Mutating a nanobody against the chemotaxis protein CheW

An arginine stood out on one strand of the target, a long, positively charged side chain able both to make hydrogen bonds and to pack against aromatic rings. Its neighbours included several valines and leucines. The target was the purine-binding chemotaxis protein CheW from a Gemmatimonadota bacterium, and the binder was a nanobody of 113 residues. All structures here were computed, and every effect on binding is an estimate that no experiment has checked.

Target sequence: MDDKRESMEKTLEEREELELGVEFEEESIQFVIVTLAEQWCAFYGSAVTSIATVETITPIPGTPDYLLGVMYYQGRVESVLDIKSILGIRDSAITGKSRVAITLSGEVQSGILVDTVEDVVDLPERKIFAPLHTMEQAKKEFVTGEIEYRERNVVILDLAKIFERVLKQEDRGA

Starting nanobody: QVQLVESGGGLVQPGRSLRLSCAASGYTYGIFIMAWYRQAPGKQRELVASIFYNGNTYYADSVKGRFTISRDNGKNTVYLQMNSLKPEDTAVYYCNVLFLAYWGQGTQVTVSS

Structure prediction before any mutation:
Amino acid sequence: MDDKRESMEKTLEEREELELGVEFEEESIQFVIVTLAEQWCAFYGSAVTSIATVETITPIPGTPDYLLGVMYYQGRVESVLDIKSILGIRDSAITGKSRVAITLSGEVQSGILVDTVEDVVDLPERKIFAPLHTMEQAKKEFVTGEIEYRERNVVILDLAKIFERVLKQEDRGA
Amino acid sequence: QVQLVESGGGLVQPGRSLRLSCAASGYTYGIFIMAWYRQAPGKQRELVASIFYNGNTYYADSVKGRFTISRDNGKNTVYLQMNSLKPEDTAVYYCNVLFLAYWGQGTQVTVSS
């Protein structure tokens, strides 16, 4: 009786340690879940250096509409992008829930205006799916994949492609 | 690969002048805004002056009237003329361009009697 009980307790403890160890060792990828109007989007967490409240944005005359302007954030002049038009998403108003995600891709850093920051989640790589074939062409260029969040499809934004588009327009010397 | 090279710093007495320069190289896109920042020991980095491609400028209140920012678009170089220097101007000075994620080494300016 006592030997069987002790053996079972050791086995249960080993399973708990293995599950914790496997869960601890499983590769997880962090995502910052945001909204742009009705569209659920994500950034890789590694690409988001900080989340800022919307400060005073100073417009820059002669720039494309997706460059709202600049704001002063933590000692730096930071660009603020509204990427909804680049993604083919309808316009939305800035509200008290709006945030600026300070993002990084390669040597480019910029703030991206988002309508909400919903969550920060960690997901295993096997939970990242290719973009759906039914996705609109305008979005496909700027999306690297999809994840599921609370039974919603969330598109993972391709910051490298977005910034490439933005920097091409700035090269015109506005 | 973009590189920023700041130069022109040094040790000077109050009331003297220095001219900083910063050359940006390796940039494959136009440089819309170039700016000078500074960081004193134990303080956050602060914007000193900025200049737009079209020549428009901005100055922090603490340097307005004493410092002048300028740029040479043909050389992708920004300058900071610093006149009437004060001990509180002592800092490492950095240049930066809009959209660039990283900073250079900076150039030390020390104003001391």

Residues are numbered sequentially along each chain, not by an antibody scheme. In the starting model, the nanobody's third binding loop, CDR3, lay along the target's E107 to S110 and also reached that arginine, R76. CDR1 touched the target's T63, V70, L167 and D171, while framework residues Y37, L47 and W103 met the target between Y72 and V77. A script chose the mutations, and each trial was compared with the parent, the best design up to that point.

The first trial changed L to G at position 98, in CDR3, and the predicted effect was much weaker binding. The binder's L98 had packed against the target's V70 and S79, but the variant could not be placed on the target with confidence. Glycine has no side chain and makes a backbone more flexible, so it may have both uncovered a hydrophobic patch and loosened the loop.

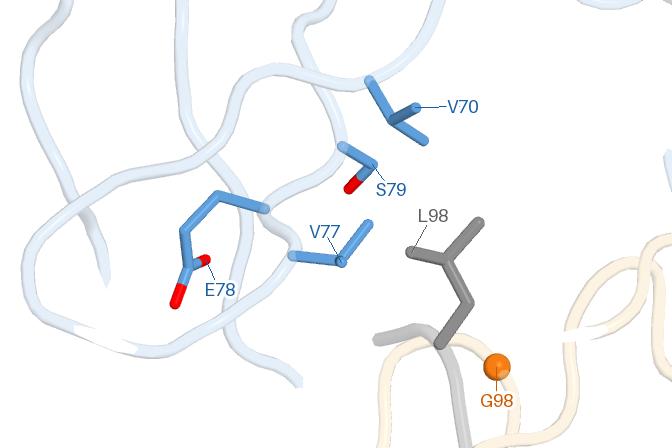
L to G at position 98 beside the target's V70, V77 and S79, with the old side chain in gray, the new residue in orange and the target in blue. The close-ups each come from a single predicted structure, whose polar contacts are dashed; the text follows the consensus of the predictions, so the two can differ.

The second trial combined T to E at position 28, F to L at 52, F to I at 99 and Y to W at 102. Predicted binding worsened greatly, and no reliable complex emerged. The binder's F99 had sat among the target's L67, L81, V108, V166 and L167, with its backbone hydrogen-bonded to the target's Q109. Isoleucine is hydrophobic too, but may fill such a pocket less well than a flat ring. With the other mutations present, that remained only a suspicion.

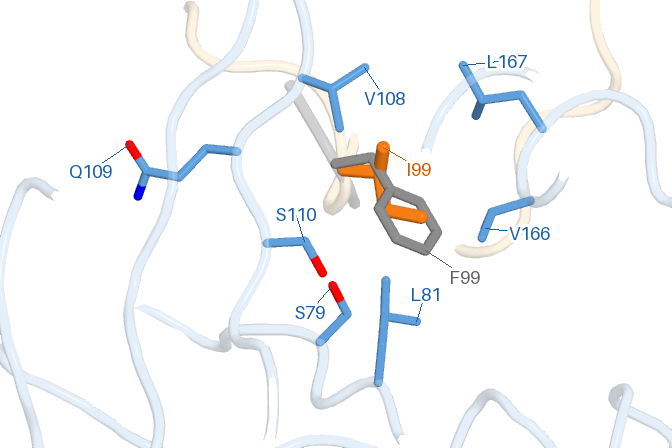
F to I at position 99, with the target's L81, V108, Q109, V166 and L167.

The third trial, L to D at position 100, was predicted to leave the nanobody far less able to bind. The binder's L100 had hydrogen-bonded to the target's R76 through its backbone. An aspartate might seem a natural partner for arginine, yet the variant had no convincing pose. The target's acidic E107 was also close, so repulsion or the cost of burying a charge could have been responsible.

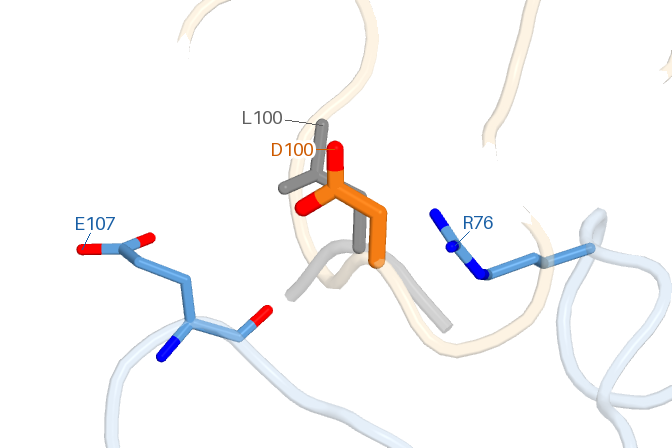
L to D at position 100, near the target's R76 and E107.

The fourth trial made F to I at position 32, N to P at 96, A to L at 101 and Y to V at 102. The modelled grip was far looser than before, with no dependable placement. In the parent, A101 had paired its backbone with the target's E107, and N96 had grazed the target's R76. Proline restricts the backbone and lacks an amide hydrogen, so it could have distorted the base of CDR3, though its effect was not isolated.

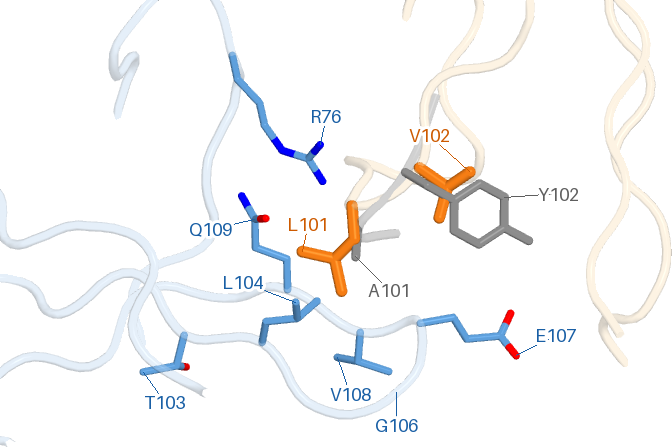
A to L at position 101 and Y to V at 102, overlaid on the parent's pose near the target's L104, E107, V108 and Q109.

The fifth trial brought G to I at position 30, Y to F at 53, L to R at 98 and F to L at 99. In short, this variant was predicted to bind much worse, and its position on the target was uncertain. The binder's G30 had made a backbone hydrogen bond to the target's D171. Putting a charge where leucine had covered the target's V70, while shrinking the neighbouring phenylalanine, plausibly spoiled the hydrophobic fit.

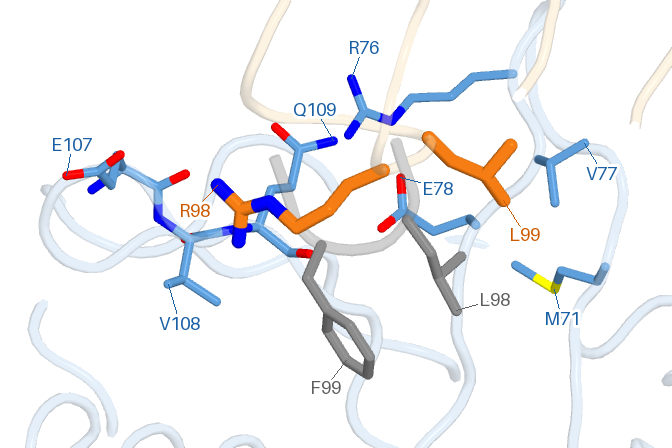
F to L at position 99 and L to R at 98, overlaid on the parent's pose near the target's R76, V77, E78 and V108.

The sixth trial made Y to K at position 29, F to Y at 32, I to L at 33 and L to F at 98. With these present, the binder's hold was expected to loosen sharply. The binder's Y29 had rested on the target's L167 and D171, and both I33 and L98 on the target's V70. No trustworthy pose showed what replaced those contacts. A ring at 98 may have fitted poorly, or lysine may have been an awkward neighbour for the target's L167.

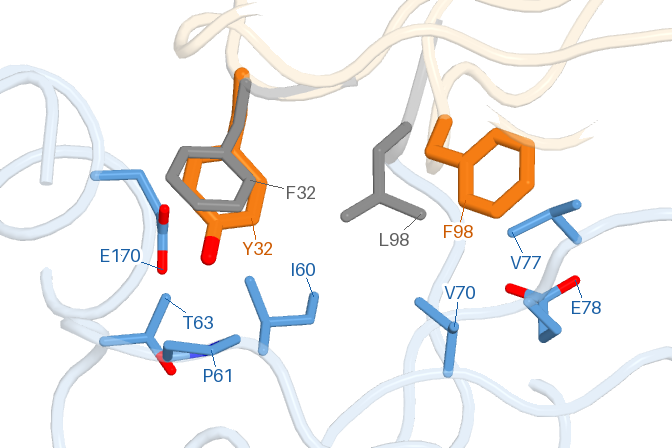
F to Y at position 32 and L to F at 98, overlaid on the parent's pose near the target's I60, T63, V70 and V77.

The seventh trial joined G to Y at position 30, F to I at 32, N to E at 96 and F to V at 99. The computed effect was far weaker binding, again without a credible complex. Valine is much smaller than phenylalanine and could have left empty the space that the binder's F99 had filled beside the target's V166 and L167. The other mutations may also have contributed.

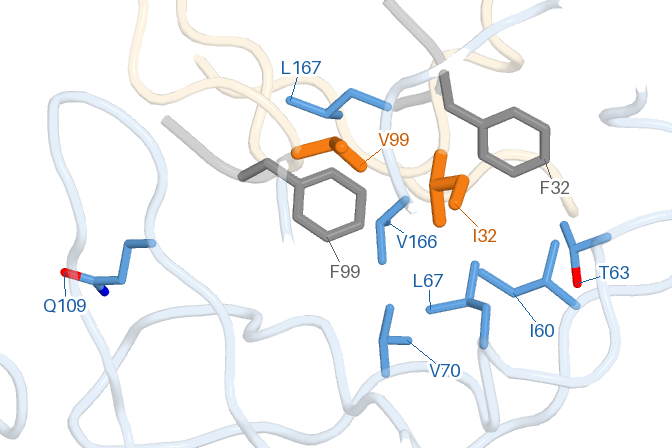
F to V at position 99 and F to I at 32, with the target's T63, L67, V166 and L167.

The eighth trial changed Y to N at position 102, and predicted binding improved. The tyrosine had packed on the target's E107, which the asparagine only brushed. The gains lay elsewhere: the binder's F32 reached the target's L67, its I33 reached I60, and its N96 hydrogen-bonded to R76, although its A101 lost contact with V108. The smaller side chain perhaps let the nanobody settle differently. This variant became the parent.

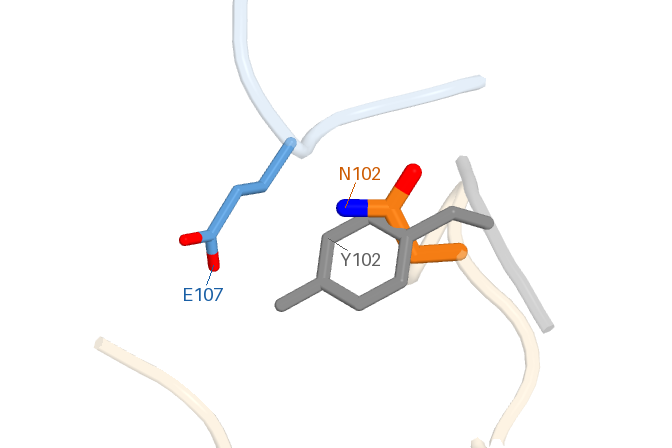
Y to N at position 102, beside the target's E107.

The ninth trial made I to W at position 33, N to S at 96, F to S at 99 and N back to Y at 102. The variant was predicted to be far less able to bind and could not be positioned reliably. Serine at 99 offered little to a hydrophobic pocket, and tryptophan was a bulky substitute where the binder's I33 had met the target's I60 and V70. The asparagine that had bonded to the target's R76 was gone too, so the cause could not be narrowed down.

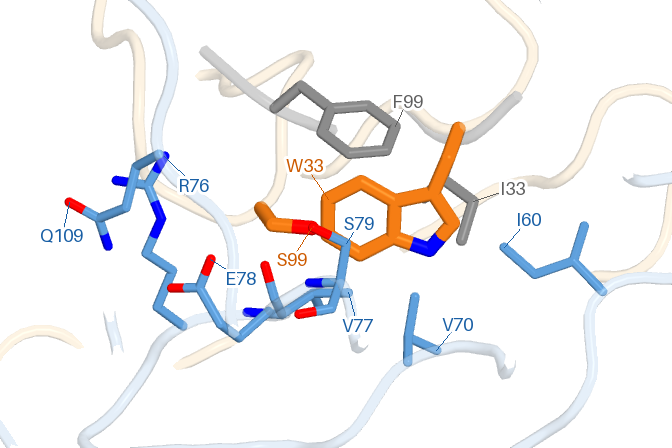
F to S at position 99 and I to W at 33, overlaid on the parent's pose near the target's I60, V70, S79 and Q109.

The tenth trial made G to L at position 30, F to L at 32, F to Y at 52 and L to Y at 98. Its computed grip was much looser than the parent's, and no clear pose was found. The binder's L98 had been packing on the target's V70, V77 and S79, and its F52 on the target's I60. Tyrosine brought a polar hydroxyl to both largely nonpolar spots, which may have been costly.

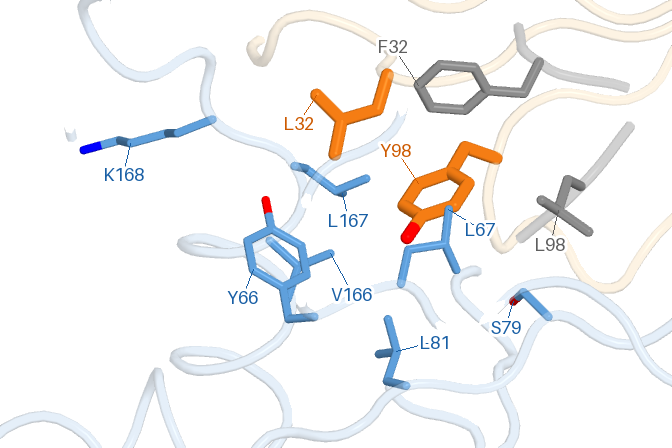
L to Y at position 98 and F to L at 32, with the target's L67, S79, L81 and L167.

The eleventh trial changed Y to N at position 58, in CDR2, and the prediction was that it bound the target better. Neither residue made a steady contact with the target, so the contacts did not explain the gain. The mutation was carried forward.

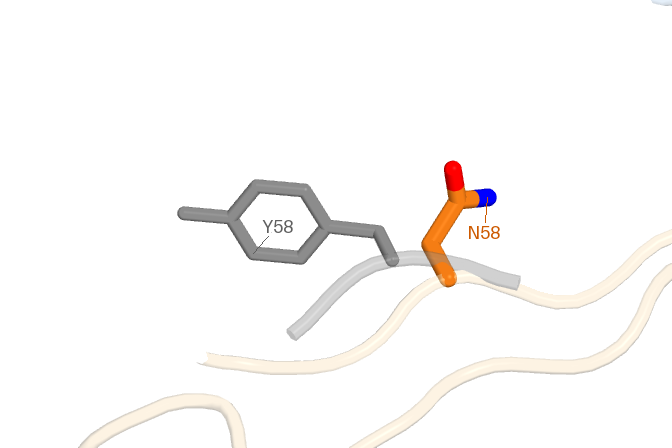
Y to N at position 58, with no target residue close enough to be drawn.

The twelfth trial made F to Q at position 32, I to L at 33, S to L at 50 and N to W at 54. With these in place, the hold was expected to tighten. The binder's L33 packed on the target's V70 and V77, where isoleucine had met I60 and V70. Its L50 and W54 made faint new contacts with the target's V77 and P61, respectively. Meanwhile its Q32 only skimmed the target's I60 and T63, where phenylalanine had packed on T63 and L67, and its N96 lost the bond to R76.

Better coverage of the target's valines may have outweighed those losses, but no single mutation could be credited. Leucine at 33 had also appeared in the sixth trial, a reminder that one mutation cannot be judged from the fate of its group. The whole set passed into the new parent.

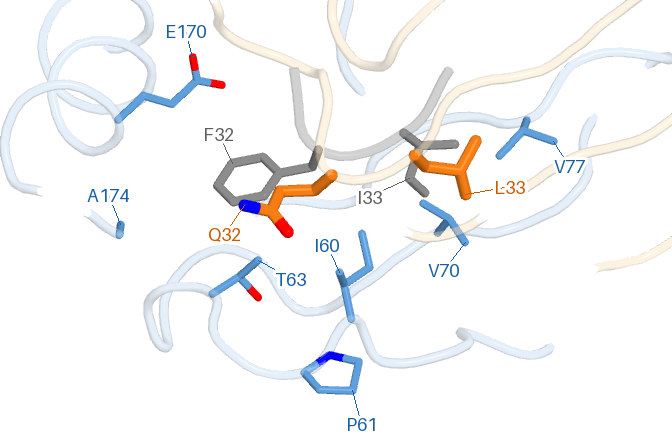
F to Q at position 32 and I to L at 33, near the target's I60, T63, V70 and V77.

The thirteenth trial changed Y to S at position 53, and the predicted effect was weaker binding. Neither side chain touched the target steadily, and the binder's W54 actually gained packing on the target's I60 and P61. The contacts thus did not account for the decline, though the tyrosine may have helped shape CDR2. The parent was kept.

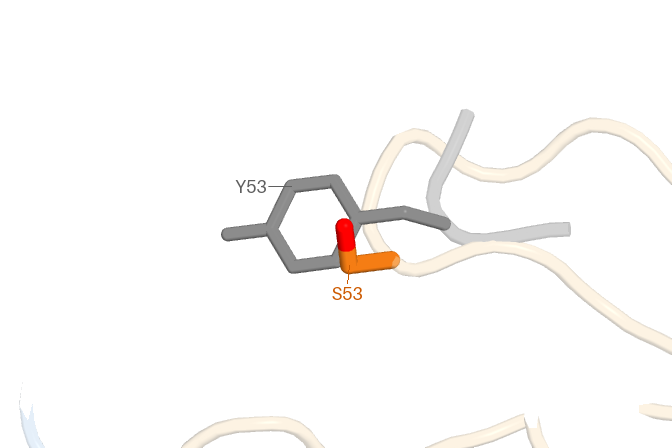
Y to S at position 53, with no target residue within drawing range.

The fourteenth trial changed I to S at position 31, in CDR1, and predicted binding held at about the same level. Neither residue had a lasting contact with the target, consistent with a position that contributed little. The mutation was not kept.

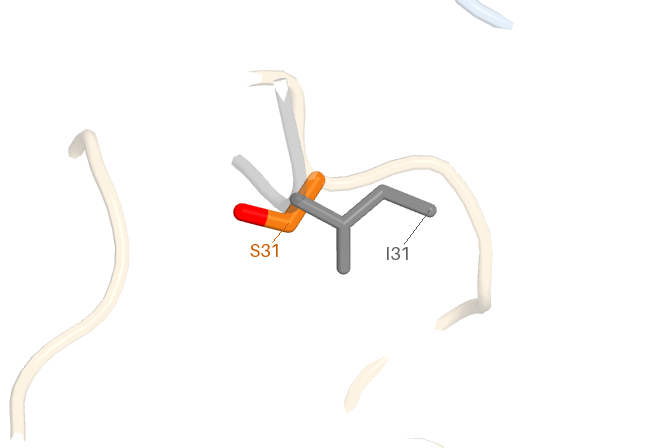
I to S at position 31, with no target residue near enough to show.

The fifteenth trial made T to Y at position 28, Y to I at 29, W to L at 54 and A to R at 101. The variant was predicted to be better able to bind. The binder's R101 kept alanine's backbone bonds to the target's R76 and E107, added packing on L104, V108 and Q109, and hydrogen-bonded to the backbone of G106. Arginine's long nonpolar stem and polar tip seemed suited to that mixed surface.

In CDR1, Y28 packed on the target's D171 and R172, where threonine had only grazed E170. The binder's I29 kept the target's L167, gave up E170 and gained P64 and L67, while its F99 lost L67. Its L54 touched the target's P61 as lightly as tryptophan had. The share of each mutation was unknown, and all were carried forward.

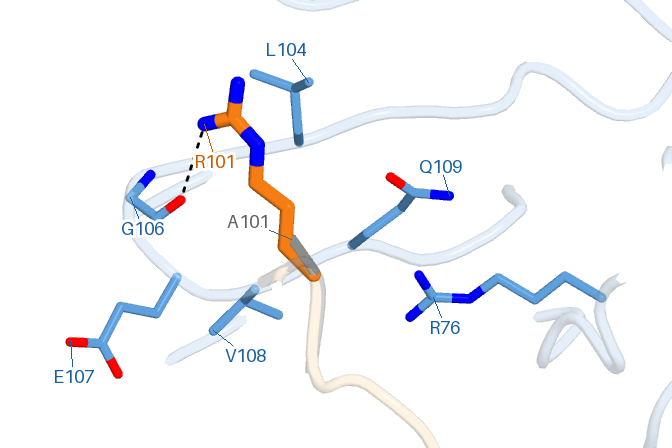
A to R at position 101, with the target's R76, L104, G106, E107, V108 and Q109.

The sixteenth trial changed Y to D at position 53, and the modelled grip was far looser than before. The tyrosine had no steady target contact, yet with aspartate no believable complex formed. As with serine, losing the ring may have unsettled CDR2, and the added charge may have made matters worse.

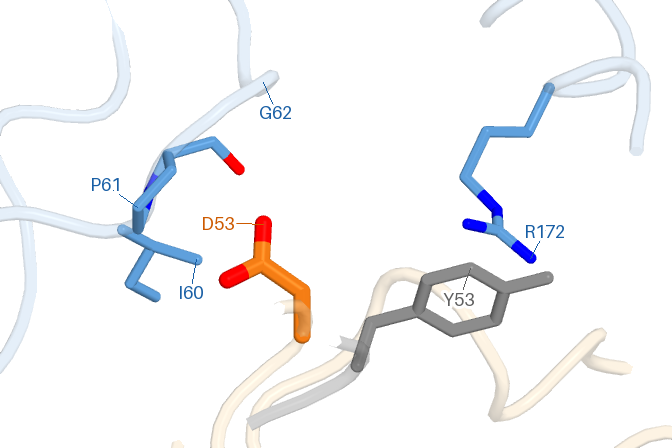
Y to D at position 53, overlaid on the parent's pose near the target's I60, P61, G62 and R172.

The best design was therefore the one from the fifteenth trial. It had a confidently modelled interface and was predicted to bind far better than the starting nanobody, from which it differed by Y28, I29, Q32, L33, L50, L54, N58, R101 and N102.

Final nanobody: QVQLVESGGGLVQPGRSLRLSCAASGYYIGIQLMAWYRQAPGKQRELVALIFYLGNTNYADSVKGRFTISRDNGKNTVYLQMNSLKPEDTAVYYCNVLFLRNWGQGTQVTVSS

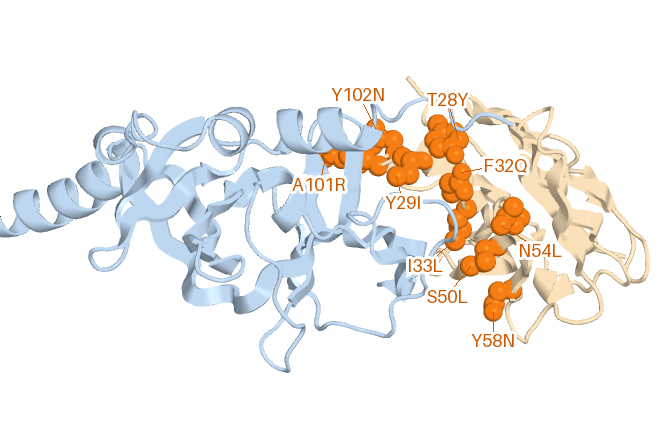
The whole final complex, with the target in pale blue, the binder in pale orange and side chains that differ from the start as orange spheres.

Against this target, the predictions favor a CDR3 with leucine at 98 on the target's V70, phenylalanine at 99 among the target's L81, V108, V166 and L167, and backbone hydrogen bonds from positions 99 to 101 to the target's Q109, R76 and E107. Every variant that replaced L98 or F99 fared far worse, although only L98 was changed alone. Framework residues Y37, L47 and W103 completed the contact around the target's Y72, R76 and V77. Asparagine was favored over tyrosine at the binder's positions 58 and 102. As parts of groups, the predictions also favor arginine at 101, tyrosine at 28 and aliphatic side chains at 29 and 33. They argue against glycine at 98, aspartate at 100, and serine or aspartate at 53, where tyrosine seemed to matter without steadily touching the target.